# A helical minibinder for RNA polymerase subunit alpha

The binder covers a surface made of a short helix, a strand near the N terminus and neighbouring loops. This surface belongs to DNA-directed RNA polymerase subunit alpha from Araneoidea, possibly a single domain of the protein. All structures and effects on binding described here are computed rather than measured.

Target sequence: MRNLVLTRNDKLCFSIEELPTCEGNVKPKEAEKRNVGFVCYRMNDPESKHLLINASKRVLTELESLDRDFTEIVEVAKRC

Starting binder sequence: SEEELEEEAREIVRDVVGQLQDQLYRARNQSDLRQALGVANFYEEALEPYIAIVRRKDPALAAELDRVIAEIRRRAQ

Structure prediction before any mutation:
Amino acid sequence: MRNLVLTRNDKLCFSIEELPTCEGNVKPKEAEKRNVGFVCYRMNDPESKHLLINASKRVLTELESLDRDFTEIVEVAKRC
Amino acid sequence: SEEELEEEAREIVRDVVGQLQDQLYRARNQSDLRQALGVANFYEEALEPYIAIVRRKDPALAAELDRVIAEIRRRAQ
Repeated sequence: MRNLVLTRNDKLCFSIEELPTCEGNVKPKEAEKRNVGFVCYRMNDPESKHLLINASKRVLTELESLDRDFTEIVEVAKRC
Repeated sequence: SEEELEEEAREIVRDVVGQLQDQLYRARNQSDLRQALGVANFYEEALEPYIAIVRRKDPALAAELDRVIAEIRRRAQ
């Protein structure tokens, strides 16, 4: 399980929830499409670094209550 | 403690490697690869103190990070 991080329009965007991933960072044998909400922050915002650190420690929970900035269909691991 | 900070740095850098490997796996075109490179560059800047600790204390993990970033750069050409 991991928050997906991407860049969009010079912002750093985090998935509001952790998404399924394969252990050991291996490519999944089967993936499924999921509509996922993202919250974005300007890269020079001090909050961006804080959120990145918390996501990397898998303790990022504060985004779940926020209005999403956009949604996007992404592939998530179904079978490893 | 120093030991706790080192383990925190390893945890963070392992997740960064995992995130970048996942982005490399997901990439289908040059735009996706350039996006992944943008994320990699932001990680290097934002998490520099943790990466520095890992380079000193866990060079094998640092090499993993270097390899995934180099692969993203290579493919983004």

Each mutant is built from, and compared with, the best binder so far, called the working design. All substitutions are in the binder.

## Contacts along the two binder helices

The first mutant combines D15E and Q19G in helix 1, and is predicted to destabilize the complex. E15 keeps the salt bridge to target R2 and adds one to R58, but loses the hydrogen bond to S56. Glycine cannot replace the hydrogen bonds from Q19 to the backbone of target N3 and V5, and it also favors helices less. Either substitution could be responsible, and neither is kept.

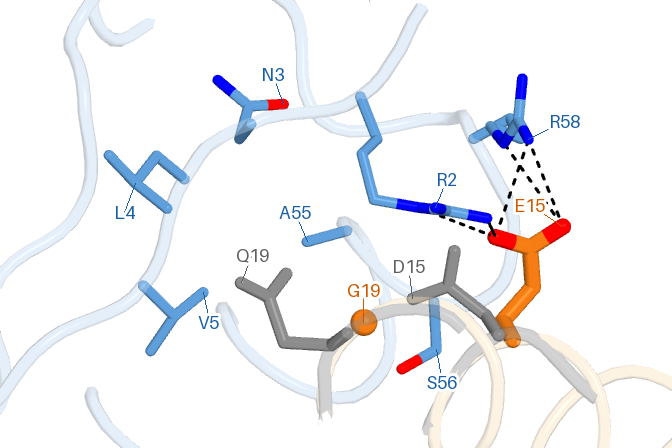
D15E and Q19G near target R2, V5, S56 and R58, with old side chains in gray, new ones in orange and target residues in blue. These views use one predicted model apiece and draw its polar contacts as dashes; the text follows the consensus of the predictions, so the two can differ.

For Y25H with G38I, the predicted effect is positive. Histidine lies against target V26 and K27, where tyrosine met K27 and P28. In helix 2, isoleucine reaches target T7 and M43 from a position that had no steady contact. This added nonpolar surface may help, although the two substitutions cannot be judged separately. Both enter the working design.

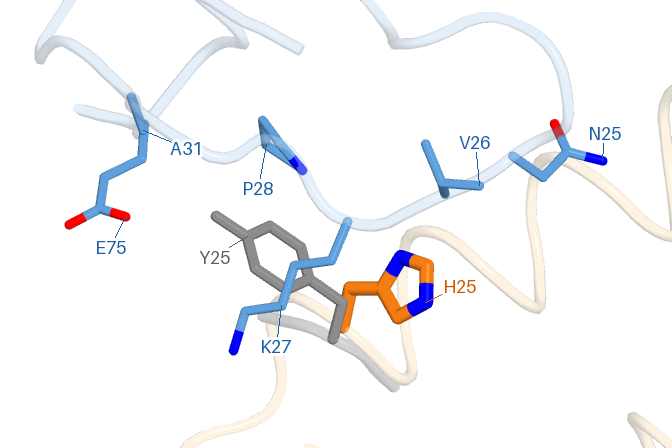
Y25H beside target V26, K27 and P28.

D15F is predicted to stabilize the complex. Aspartate formed a salt bridge with target R2 and a hydrogen bond with S56, whereas the phenyl ring nestles among R2, V5, L52, A55 and S56. Covering this partly nonpolar patch between strand and helix appears to be worth more than the polar bonds it displaces. F15 is carried forward.

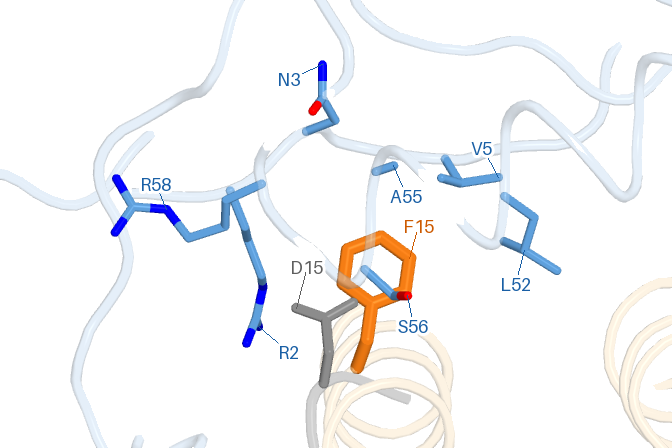
D15F among target R2, V5, L52, A55 and S56.

Pairing Q19N with F42Y has a positive predicted effect. The shorter amide at 19 preserves the hydrogen bonds to the target backbone at N3 and V5. Y42 retains the ring contacts with target L12 and M43, meets L52 and forms a hydrogen bond to the K49 backbone, plausibly through its added hydroxyl. Binder D22 also gains a salt bridge to target R2. Both substitutions are kept.

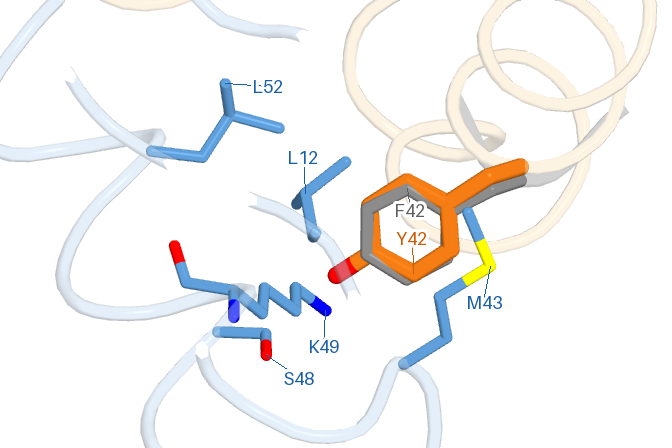
F42Y near target L12, M43, K49 and L52.

## The margins of the interface

Q21N with H25W leaves the predicted stability about the same. Asparagine touches target N25, as glutamine does. Tryptophan gives up target V26, keeps K27 and extends to P28 and E75, but its wider reach brings the pair no clear advantage. The working design is unchanged.

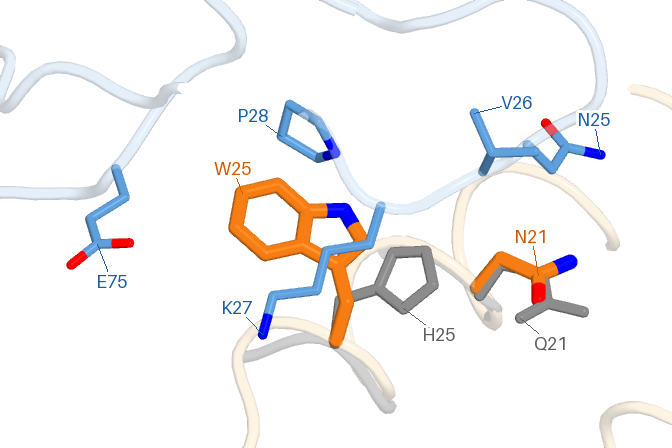
Q21N and H25W near target N25, V26, K27, P28 and E75.

The mutant carrying Q23L and L33Y is predicted to stabilize the complex. Leucine gives up a hydrogen bond to the target V5 backbone and only grazes L4, V5 and L6, while position 33 has no steady target contact before or after. Binder I38 gains contact with target T7, but N19 loses its bond to target N3. These contacts do not readily explain the improvement. Both substitutions join the working design.

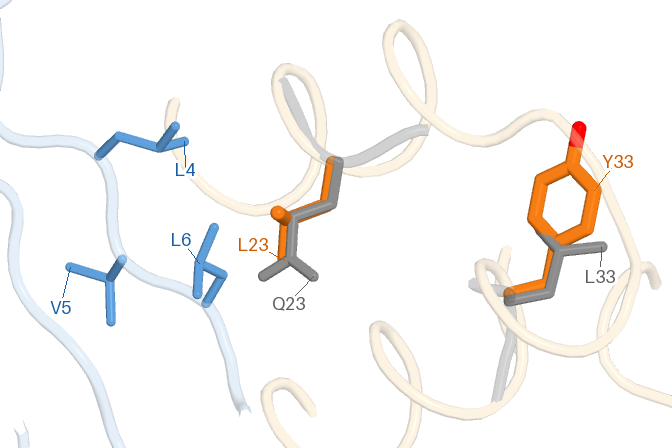
Q23L and L33Y, with target L4, V5 and L6.

For E11A with Y43I, the predicted effect is neutral. Position 11 only brushes the target helix with either side chain. Isoleucine at 43 loses most of the contact that tyrosine made with target L52, but binder Y42 now meets that leucine and may compensate. Neither substitution is adopted.

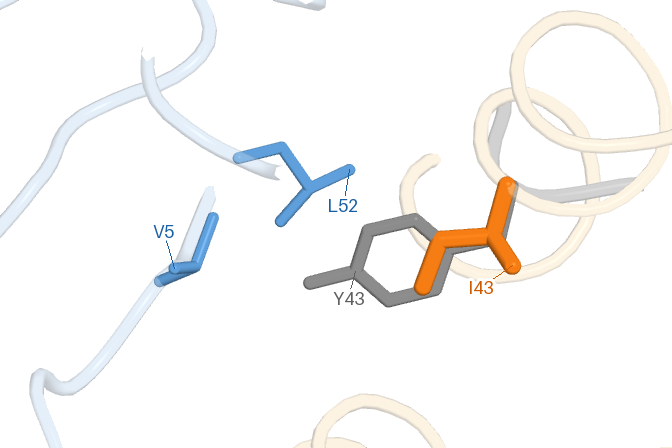
Y43I near target V5 and L52.

## The face toward the target helix

I12R is predicted to destabilize the complex. Arginine forms a hydrogen bond to target S56 and lies against K57, but abandons the contact that isoleucine made with I53. The salt bridge from binder E8 to target K57 disappears, as does the contact from binder Y50 to target I53. A positive charge beside a lysine, replacing a nonpolar contact, is a likely cause. I12 stays.

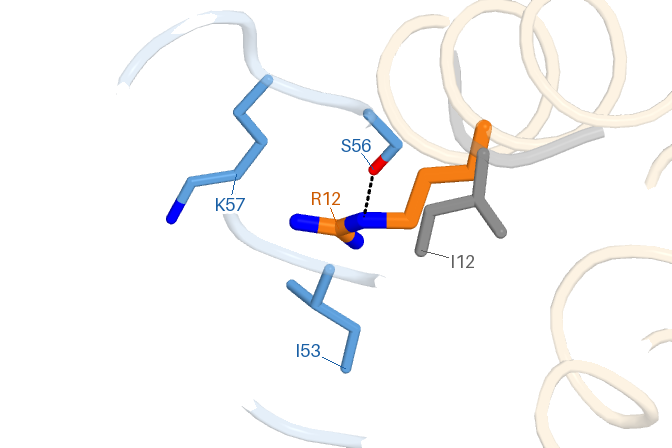
I12R beside target I53, S56 and K57.

With I12L, the predicted stability hardly changes. Leucine keeps the contacts with target I53 and S56 and adds L52, although binder Y42 loses its hydrogen bond to target K49. The site seems to accept either aliphatic shape, and the working design retains isoleucine.

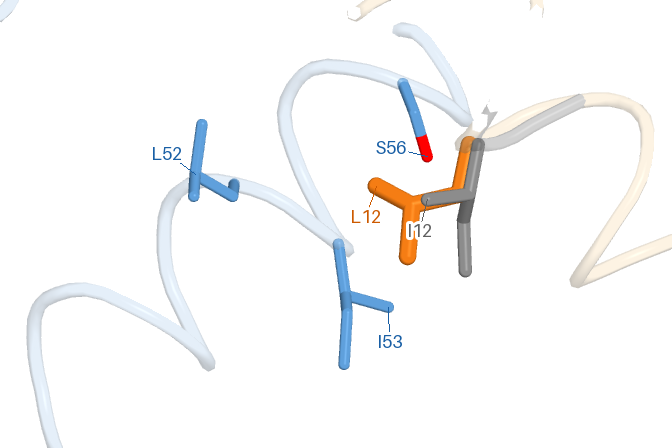
I12L beside target L52, I53 and S56.

Combining E8K with F15L has a strongly negative predicted effect. The charge reversal removes the salt bridge to target K57. Leucine at 15 touches only target R2, giving up the ring's contacts with V5, L52, A55 and S56, and binder N19 loses its hydrogen bond to the strand. The cost cannot be divided between the substitutions, and both are discarded.

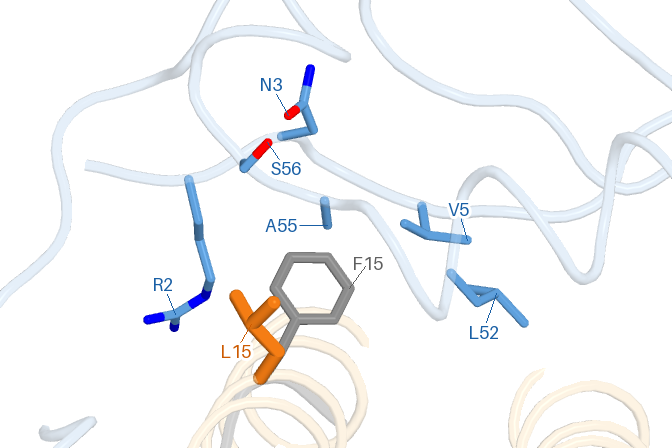
F15L near target R2, V5, L52, A55 and S56.

## The target strand and its surroundings

V39Y is predicted to destabilize the complex greatly. Valine rests against target L6 and T7. Tyrosine reaches further, touching T7, D10, K11, L12 and M43 and forming hydrogen bonds to the backbone of R8, D10 and K11. However, the binder settles into a different position, in which its F15 loses target R2 and A55 and its I12 loses target I53. The ring is probably too bulky for the original fit, so its local gains come at a cost elsewhere. V39 remains.

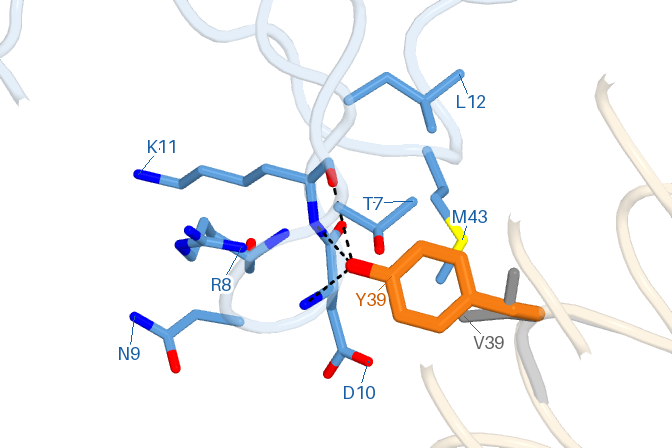
V39Y near target T7, R8, D10, K11, L12 and M43, with the old binder superimposed on the new pose.

The predicted effect of F15Q with Q35N is negative. Glutamine at 15 meets target S56 and R58 but leaves the nonpolar V5, L52 and A55. In helix 2, the shorter N35 scarcely reaches target T7. Losing the ring is a plausible cause, though N35 may contribute, and the mutant is set aside.

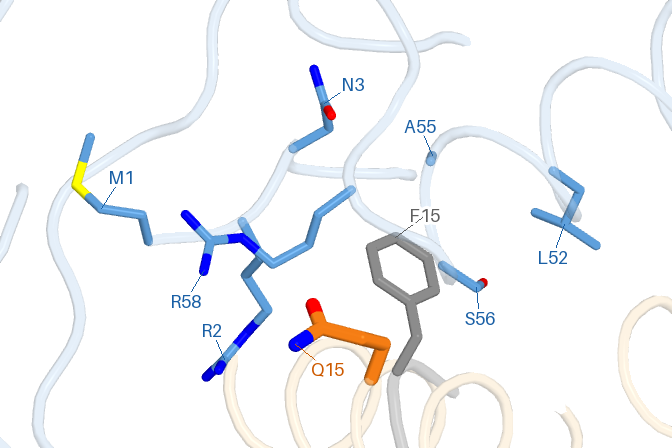
F15Q near target R2, L52, A55, S56 and R58.

N19Q, which restores the starting residue, is predicted to destabilize the complex markedly. Glutamine keeps the hydrogen bond to the target V5 backbone and adds a bond to N3 and contact with L4. Elsewhere, binder F15 loses target V5 and binder V39 loses target T7. The longer side chain may hold the helices less snugly against the strand, but the contacts hardly explain so large an effect. N19 is retained, and this result suggests that it contributed to the earlier gain alongside F42Y.

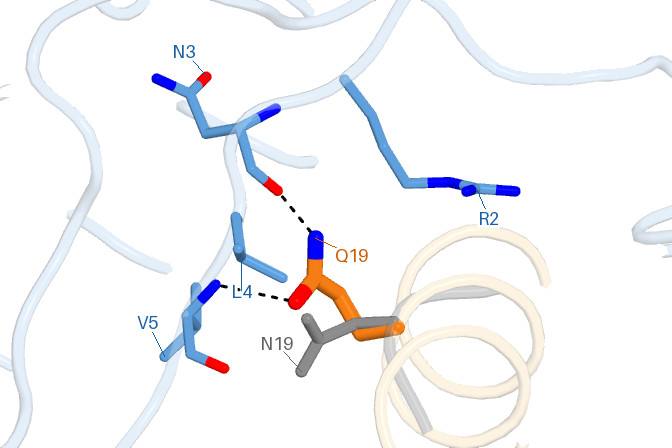
N19Q beside target N3, L4 and V5.

## The outer loop and the strand–helix junction

H25W with Y43V has a negative predicted effect. Tryptophan again leaves target V26, this time spreading over K27, P28, A31 and E75, while valine makes only faint contact with L52. H25W appeared earlier in a neutral pair, which casts some suspicion on the small side chain at 43, but neither substitution is tested alone. The working design keeps H25 and Y43.

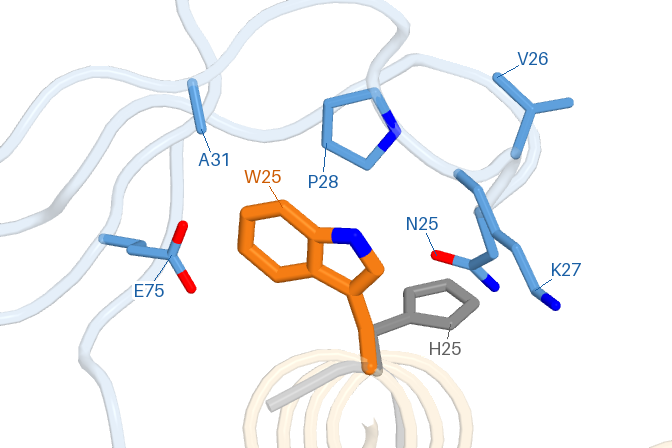
H25W near target V26, K27, P28, A31 and E75.

R26F with I38T is predicted to make little difference to the complex. Phenylalanine exchanges the arginine's contact with target L4 and hydrogen bond to the E75 backbone for contacts with P28, A31 and E75. Threonine, branched like isoleucine, still meets target T7 and M43. Both positions may be tolerant, or the effects may cancel. Neither substitution is carried forward.

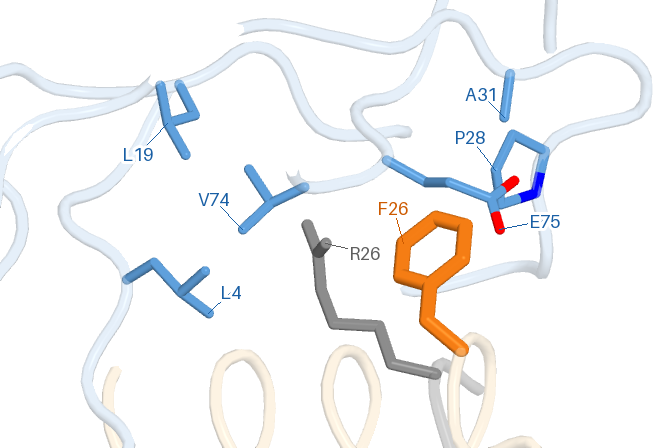
R26F near target L4, P28, A31 and E75.

F15N is predicted to destabilize the complex severely. Asparagine forms a hydrogen bond to target S56 but loses R2, V5, L52 and A55. As a single substitution, it supports the inference that a small polar group cannot replace the ring's coverage of this patch. F15 stays.

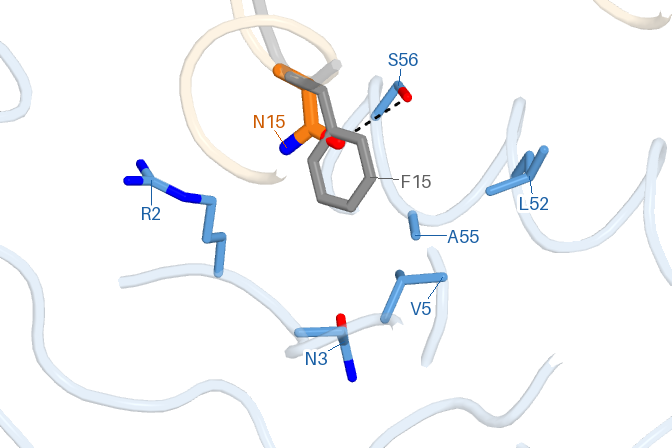
F15N near target R2, V5, L52, A55 and S56.

## What the target asks of a binder

The best design carries D15F, Q19N, Q23L, Y25H, L33Y, G38I and F42Y. It is predicted to form a far more stable complex than the starting binder, and its interface is modelled with confidence.

Final binder sequence: SEEELEEEAREIVRFVVGNLQDLLHRARNQSDYRQALIVANYYEEALEPYIAIVRRKDPALAAELDRVIAEIRRRAQ

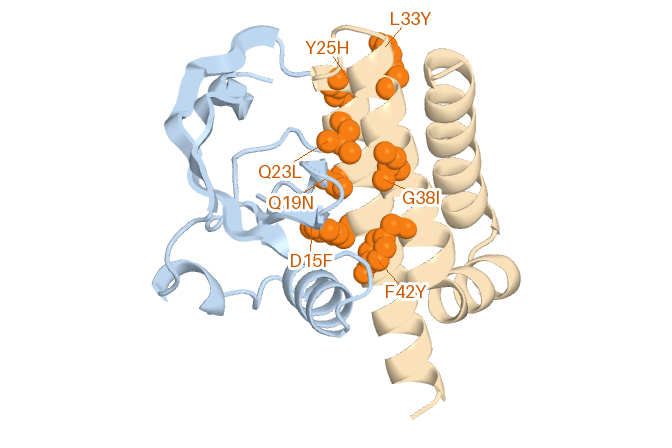
The whole final complex, with the target in pale blue, the binder in pale orange and side chains that differ from the start as orange spheres.

The predictions most clearly favor phenylalanine at binder position 15, spanning target R2, V5, L52, A55 and S56, and asparagine at 19, bonded to the target V5 backbone. They also favor isoleucine or leucine at 12 against target I53, and a compact valine at 39 against target L6 and T7.

Evidence from paired substitutions is less certain. It supports tyrosine at binder position 42 near target L12, M43 and K49, a branched side chain at 38, histidine at 25 and glutamate at 8 opposite target K57. L23 and Y33 accompany a predicted gain but have no clear role at the interface.

The predictions argue against small polar residues at 15, arginine at 12, glutamine in place of N19 and a bulky ring at 39. On this surface, new local contacts appear to be of little use when they disturb the fit of the binder against the target's strand and helix.